The target is the bacterial UPF0235 protein DD714_01125.

Target sequence: MGLHVRVTPRAKRAAVERLADGGLRVRVTQPPEDGRANAAVIELVAAHFGVPRRAVTIVRGAASRQKLIEIRDG

Starting minibinder sequence: SELAYHMIFGLLYFQFDITVRLRRGELTVEQLKALAAEFRRRHRAVAEQVARDEDDAREYGPNIAEGEQFARELEAAIERLERGEPQ

Predicted starting complex, target first:
Amino acid sequence: MGLHVRVTPRAKRAAVERLADGGLRVRVTQPPEDGRANAAVIELVAAHFGVPRRAVTIVRGAASRQKLIEIRDG
Amino acid sequence: SELAYHMIFGLLYFQFDITVRLRRGELTVEQLKALAAEFRRRHRAVAEQVARDEDDAREYGPNIAEGEQFARELEAAIERLERGEPQ
């Protein structure tokens, strides 16, 4: 399953919300250039869908706030 | 801008679709060549649109650069396949 994600870096709180277009907005506290920001995105998306972290991969846009994420069913 | 956002979104899904088809072994060399050429056309159009606005260029520049690299990788893979090299 492919899912687009808009990342908001430097947020006061981590959060996930659904976008009207079917994607997600993911808020992370880390700056955008921090490798930990992508890890936080993966953790938050995994928690949102109730899947293990390893099921979630950033397949496009690792260096961008506009990301495509793959979620594997198993 | 909303237009640039939607064009970037379309481009990312196109990259993903090609990647999935390659992973599944669903493409002939001729189909891959056609997809790589179409990807170049769409990537060029999106890059031109994004470049019209400084805020869009800053926001989506990384996505444009990634798309360029993806196109180059497809073209290199096609060349290897046409030479009969194993991969």

All structures and binding outcomes described here are predicted by computation rather than measured.

Q: The starting design is the first template, the design against which a mutation is judged. How does N63T, in the binder's third helix, compare?

A: It ranks far lower. Asn63 hydrogen-bonds to the target's Ser64 and the backbone of its Gln66, whereas the threonine variant cannot be placed reliably. Threonine is also polar, but its hydroxyl probably cannot reproduce the amide's bonds.

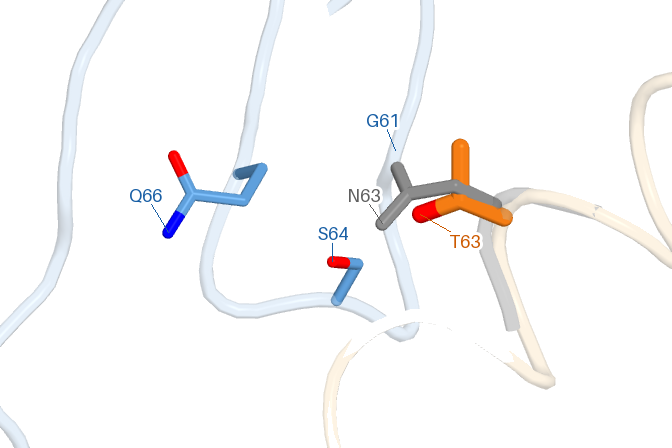
N63T laid onto the template's pose, with the old side chain gray, the new one orange, and target Gly61, Ser64 and Gln66 blue. Dashes in these pictures mark polar contacts in a single prediction; only those that persist from model to model count as bonds in the text.

Q: What does N63Y do at the same position?

A: The predicted effect is strongly negative, and no dependable binding arrangement emerges. Tyrosine's hydroxyl sits beyond a large ring, likely too far out to meet asparagine's partners.

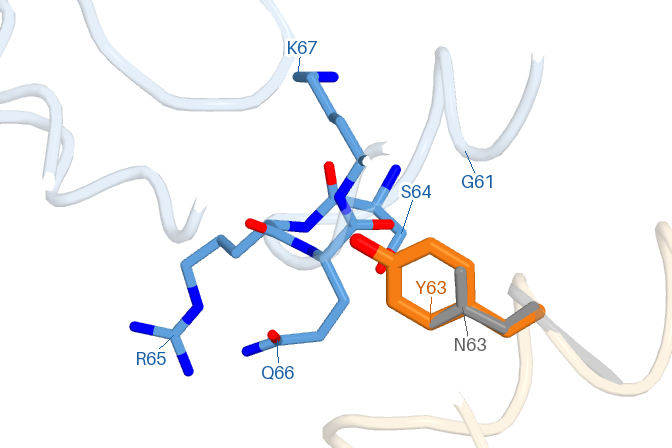
N63Y overlaid on the template's pose, near target Ser64, Arg65 and Gln66.

Q: How does Y5W, in the binder's first helix, fare?

A: It underperforms in silico. Tyr5 hydrogen-bonds to target His4 and Asp21 and rests against Arg6 and Gln66. Tryptophan's contacts are uncertain, but it is bulkier and lacks the hydroxyl, which may suit this polar patch less well.

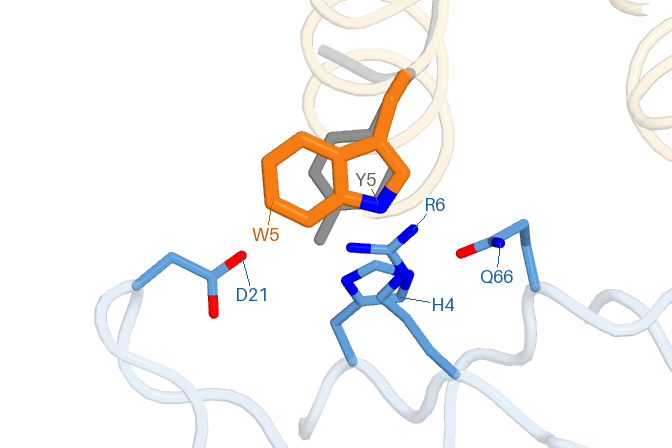
Y5W among target His4, Arg6, Asp21 and Gln66.

Q: Back in the third helix, what follows from N63H?

A: The variant is expected to be a much weaker binder, and its placement is unresolved. Histidine can both donate and accept hydrogen bonds, so the result suggests that asparagine's shape matters as well as its polarity.

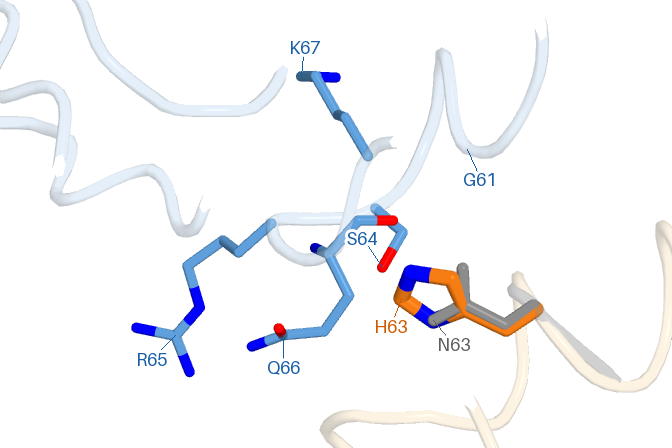
N63H superimposed on the template's pose, beside target Ser64, Arg65 and Gln66.

Q: L12I exchanges a first-helix leucine for its isomer. What is the effect?

A: It ranks lower. Leu12 only grazes target Arg60, Gln66, Lys67 and Leu68, and the variant has no trustworthy pose, so contacts explain little. Branching closer to the backbone may fit the helix less comfortably.

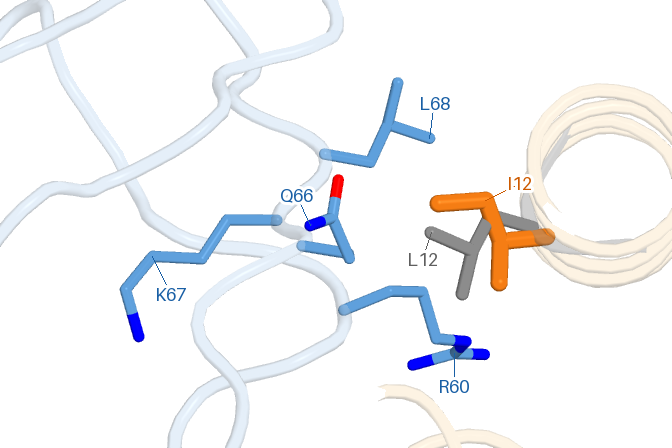
L12I with target Arg60, Gln66, Lys67 and Leu68.

Q: What happens one residue along, with Y13I?

A: It is predicted to destabilize the complex greatly. Tyr13 lies against the target's strands at Gly2, His4 and Leu68, hydrogen-bonding to the backbone of Gly2 and His4. Where isoleucine would sit is unclear, but losing both the flat ring and the hydroxyl is a plausible cause.

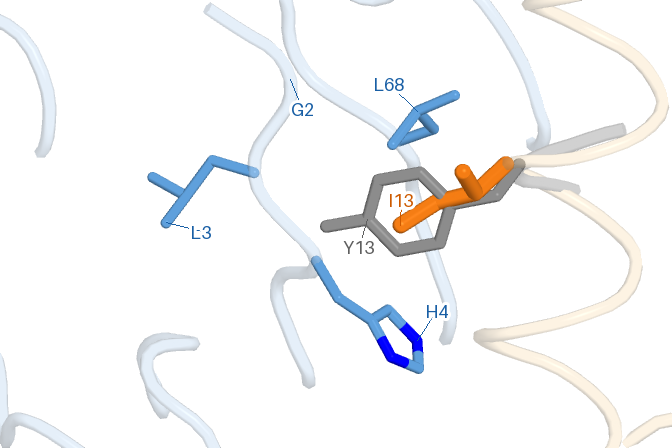
Y13I facing target Gly2, Leu3, His4 and Leu68.

Q: E59D shortens an acidic side chain in the third helix. Where does it rank?

A: About level with the template, which is retained. Glu59 forms a salt bridge with target Arg65 and a hydrogen bond with Gln66, while Asp59 merely brushes Ser64 and Arg65. Those bonds apparently contribute little, as is common where water competes for polar groups.

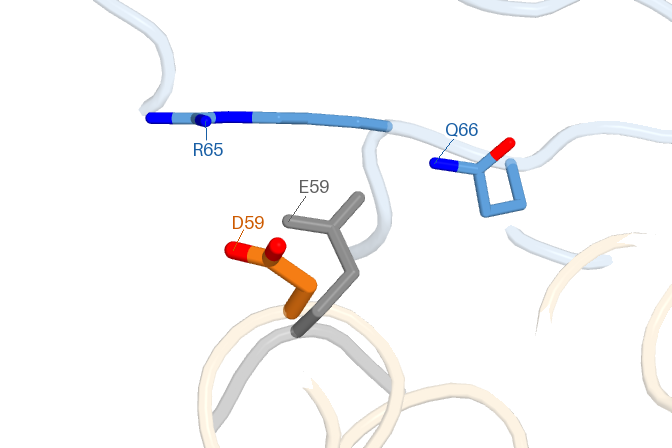
E59D beside target Arg65 and Gln66.

Q: How does the design respond to E66I, in the same helix?

A: It underperforms by a wide margin in silico. The binder's Glu66 leans on target Arg60 and hydrogen-bonds to the backbone of Gly61. The variant cannot be positioned with confidence, but a nonpolar side chain can neither accept that bond nor offset arginine's charge, which may explain the drop.

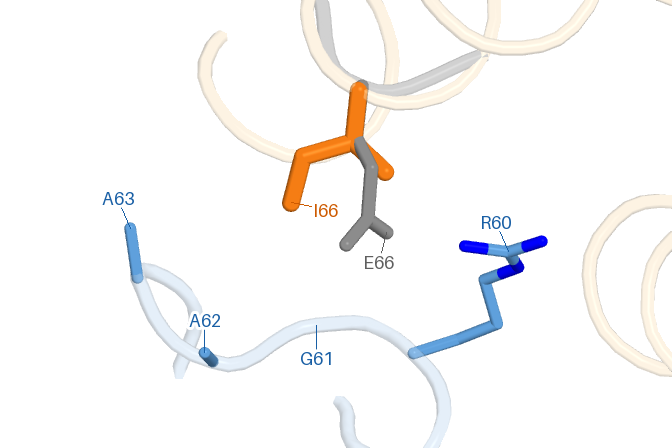
E66I laid onto the template's pose, near target Arg60 and Gly61.

Q: What comes of T19W, in the first helix?

A: It ranks far lower. Thr19 hydrogen-bonds to target Arg60, and no reliable arrangement is found with tryptophan. The large ring may crowd the arginine and its neighbours.

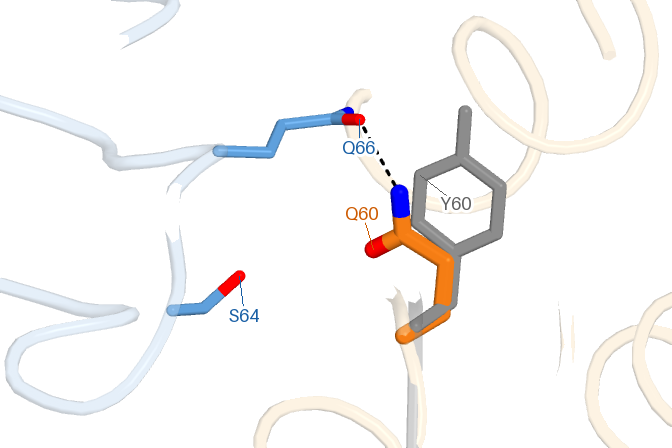
Y60Q, a separate mutation, beside target Ser64 and Gln66.

Q: And what of Y60Q, in the third helix?

A: Its predicted effect is also strongly negative. The binder's Tyr60 sits against target Gln66. The variant's contacts are undetermined, but a flexible glutamine presumably cannot supply the broad, rigid surface of the ring.

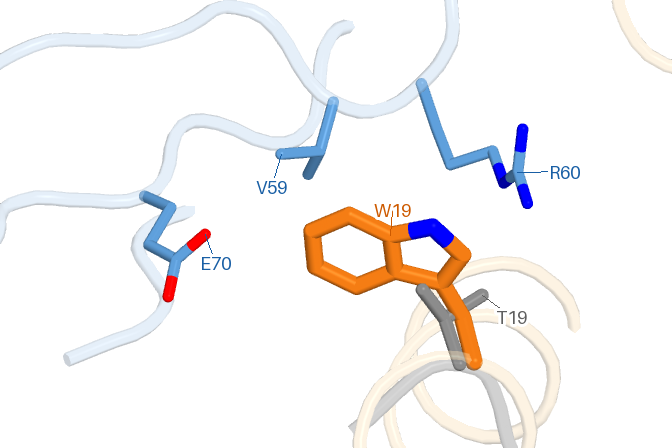
T19W, a separate mutation, overlaid on the template's pose near target Val59, Arg60 and Glu70.

Q: What does E66D do in the third helix?

A: It outperforms the template in silico and is carried forward. Glu66 touched target Arg60 and bonded to the Gly61 backbone, whereas Asp66 forms a salt bridge with Arg60. The binder's Glu73 also gains a salt bridge to that arginine, while Thr19 loses its hydrogen bond to it. The shorter acid seems to place its charge better for pairing, something isoleucine could not offer.

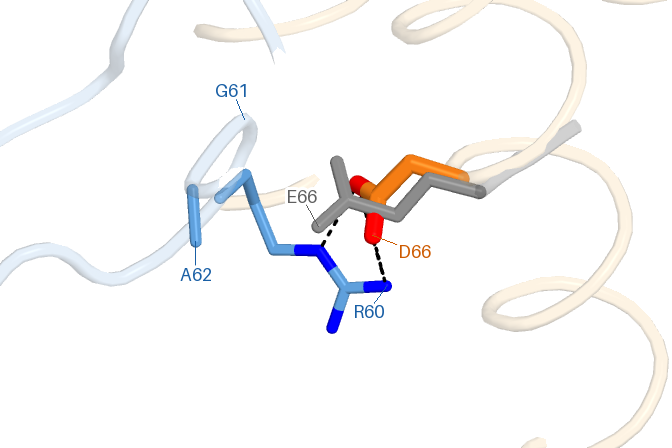
E66D with target Arg60, Gly61 and Ala62.

Q: On the template carrying Asp66, how does N63Q fare?

A: It is expected to bind much more weakly. Asn63 still bonds to target Ser64 and the Gln66 backbone in the template, but the variant finds no convincing pose. Glutamine has the same amide on a longer chain, which points to reach as the problem.

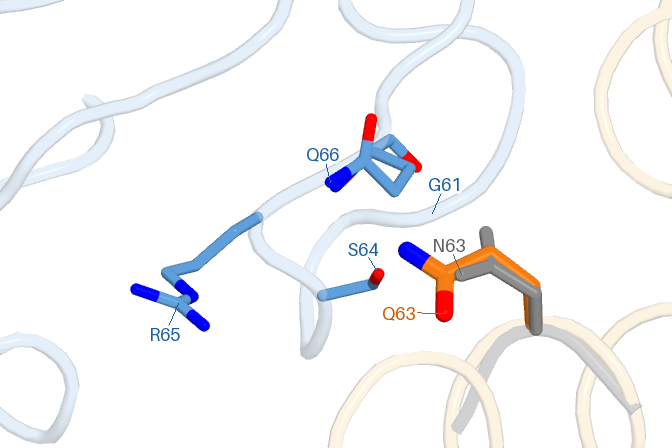
N63Q superimposed on the template's pose, near target Ser64, Arg65 and Gln66.

Q: R23E reverses a charge in the first helix. What is the result?

A: It is predicted to destabilize the complex. Arg23 makes a salt bridge with target Glu70, while Glu23 has no lasting contact with the target. Replacing an attraction with a possible repulsion between acids is the likely cost.

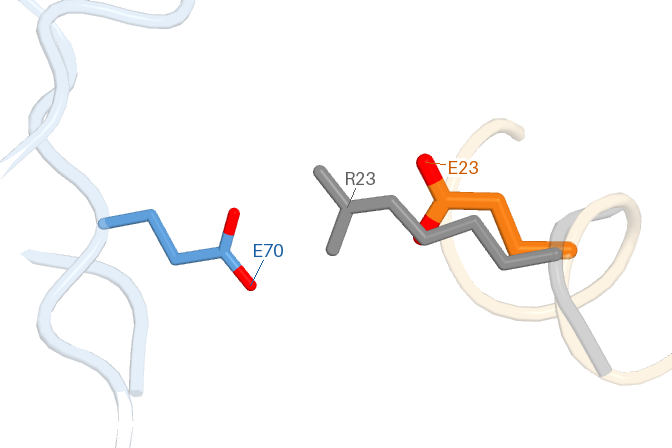
R23E opposite target Glu70.

Q: How does F39H, in the second helix, compare?

A: It ranks far higher and joins E66D in the template. Neither Phe39 nor His39 makes steady contact with the target, so the interface does not explain the gain. An effect on how the binder's helices sit together is possible, but that is conjecture.

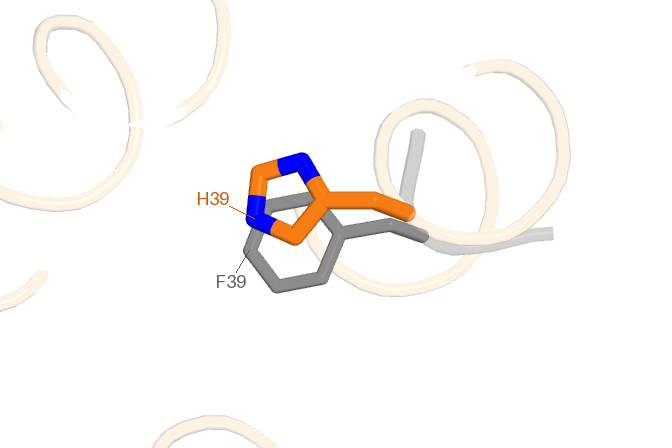
F39H, with no target residue near enough to be drawn.

Q: F9V puts a smaller side chain in the first helix. What does this round give?

A: The predicted effect is positive, and the template now carries F9V/F39H/E66D. Phe9 contacted target His4, Arg6 and Gln66, of which Val9 keeps only His4. The binder's Ile8 and Leu12 now settle against target Gln66, and Tyr5 trades its packing with Arg6 for packing with His4, although Tyr13 loses a hydrogen bond to His4. Removing the ring may let the neighbouring side chains fit more closely.

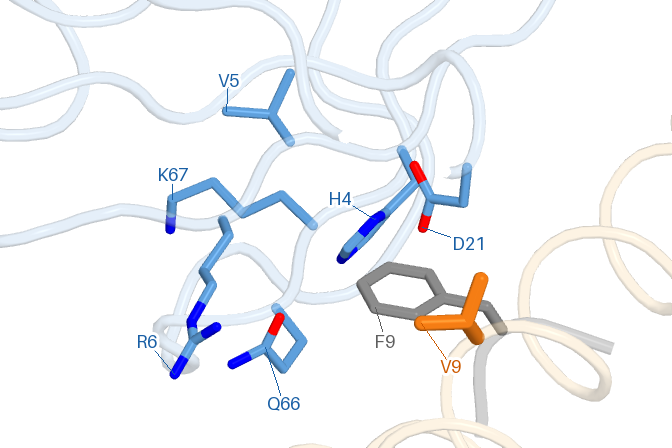
F9V among target His4, Arg6 and Gln66.

Q: What is the outcome of N63L, in the third helix of this template?

A: It underperforms in silico. Leu63 lies against target Ser64 and Gln66 but cannot make asparagine's hydrogen bonds to them. The binder's Ile8 also loses its packing with Gln66, and Pro62 with Ser64. Roughly matching asparagine's size appears insufficient without the amide.

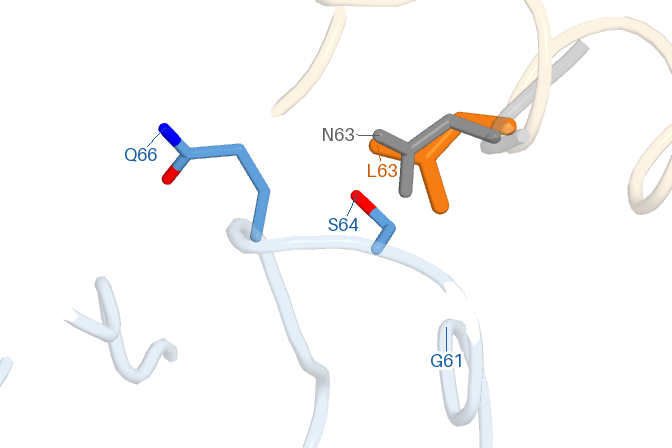
N63L near target Gly61, Ser64 and Gln66.

Q: Q69D adds an acid to the third helix. How does it rank?

A: About the same, so the template stands. Both Gln69 and Asp69 only skim target Arg60. The new charge probably lies too far toward the edge to pair usefully.

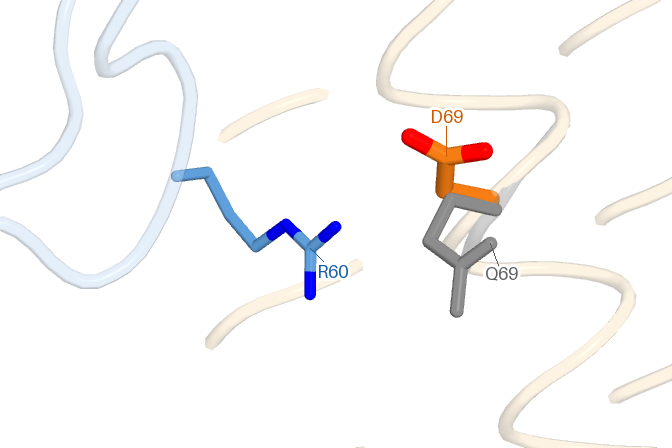
Q69D beside target Arg60.

Q: What does V9T do in the first helix?

A: Its predicted effect is neutral, and Val9 stays. Threonine rests on target His4 as valine does. The binder's Tyr5 and Tyr13 gain hydrogen bonds to His4, and Tyr5 shifts its packing from His4 to Arg6, while Ile8 and Leu12 lose theirs with Gln66. These changes may cancel, suggesting that compact size matters more here than polarity.

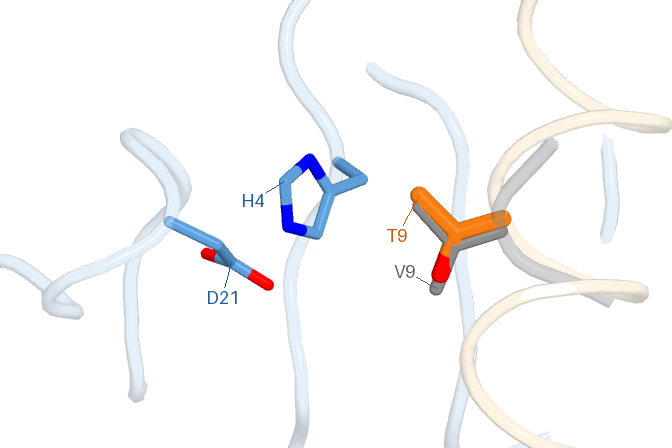
V9T with target His4 and Asp21.

Q: E73K reverses a charge in the third helix. What follows?

A: The ranking is essentially unchanged, and the mutation is not adopted. Glu73 has a salt bridge with target Arg60, whereas Lys73 puts a positive charge near it. The contacts would suggest a penalty, but perhaps Asp66 is partner enough for the arginine.

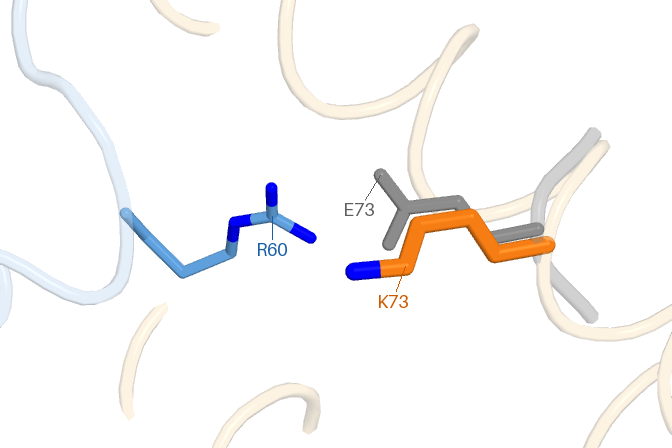
E73K next to target Arg60.

The best design overall carries F9V/F39H/E66D. It ranks far higher than the start, and its interface is predicted with confidence.

Final sequence: SELAYHMIVGLLYFQFDITVRLRRGELTVEQLKALAAEHRRRHRAVAEQVARDEDDAREYGPNIADGEQFARELEAAIERLERGEPQ

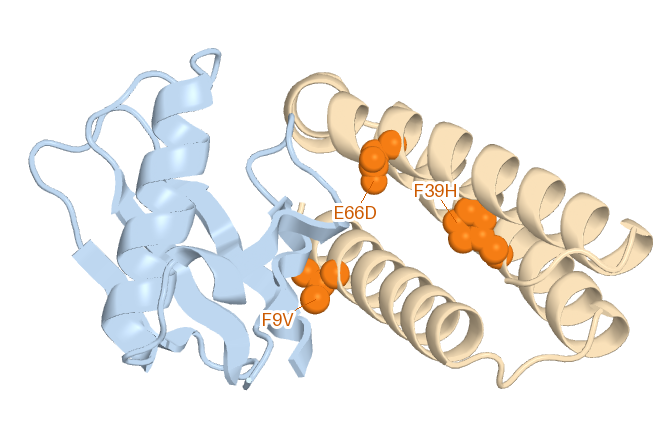
The final complex, with the target pale blue, the binder pale orange, and the side chains changed by F9V/F39H/E66D as orange spheres.

The predictions favor a binder whose first helix covers the target's strands. It presents Tyr5 and Tyr13 around target His4, a compact valine or threonine at position 9, leucine at 12, and Arg23 opposite target Glu70. The binder's Phe16 also lies across these strands, though no mutation tests it.

In the third helix, the predictions favor the ring of Tyr60 against target Gln66, asparagine at 63 to bond with target Ser64 and the Gln66 backbone, and aspartate at 66 to pair with target Arg60. Binder positions 59, 69 and 73 tolerate the mutations tried, so not every modelled salt bridge is needed. Away from the interface, histidine is strongly preferred to phenylalanine at 39.

The predictions argue against replacing Asn63 or the interface tyrosines, even with related residues. They also disfavor a large ring at binder position 9 or 19, isoleucine at 12 or 66, and an acid at 23.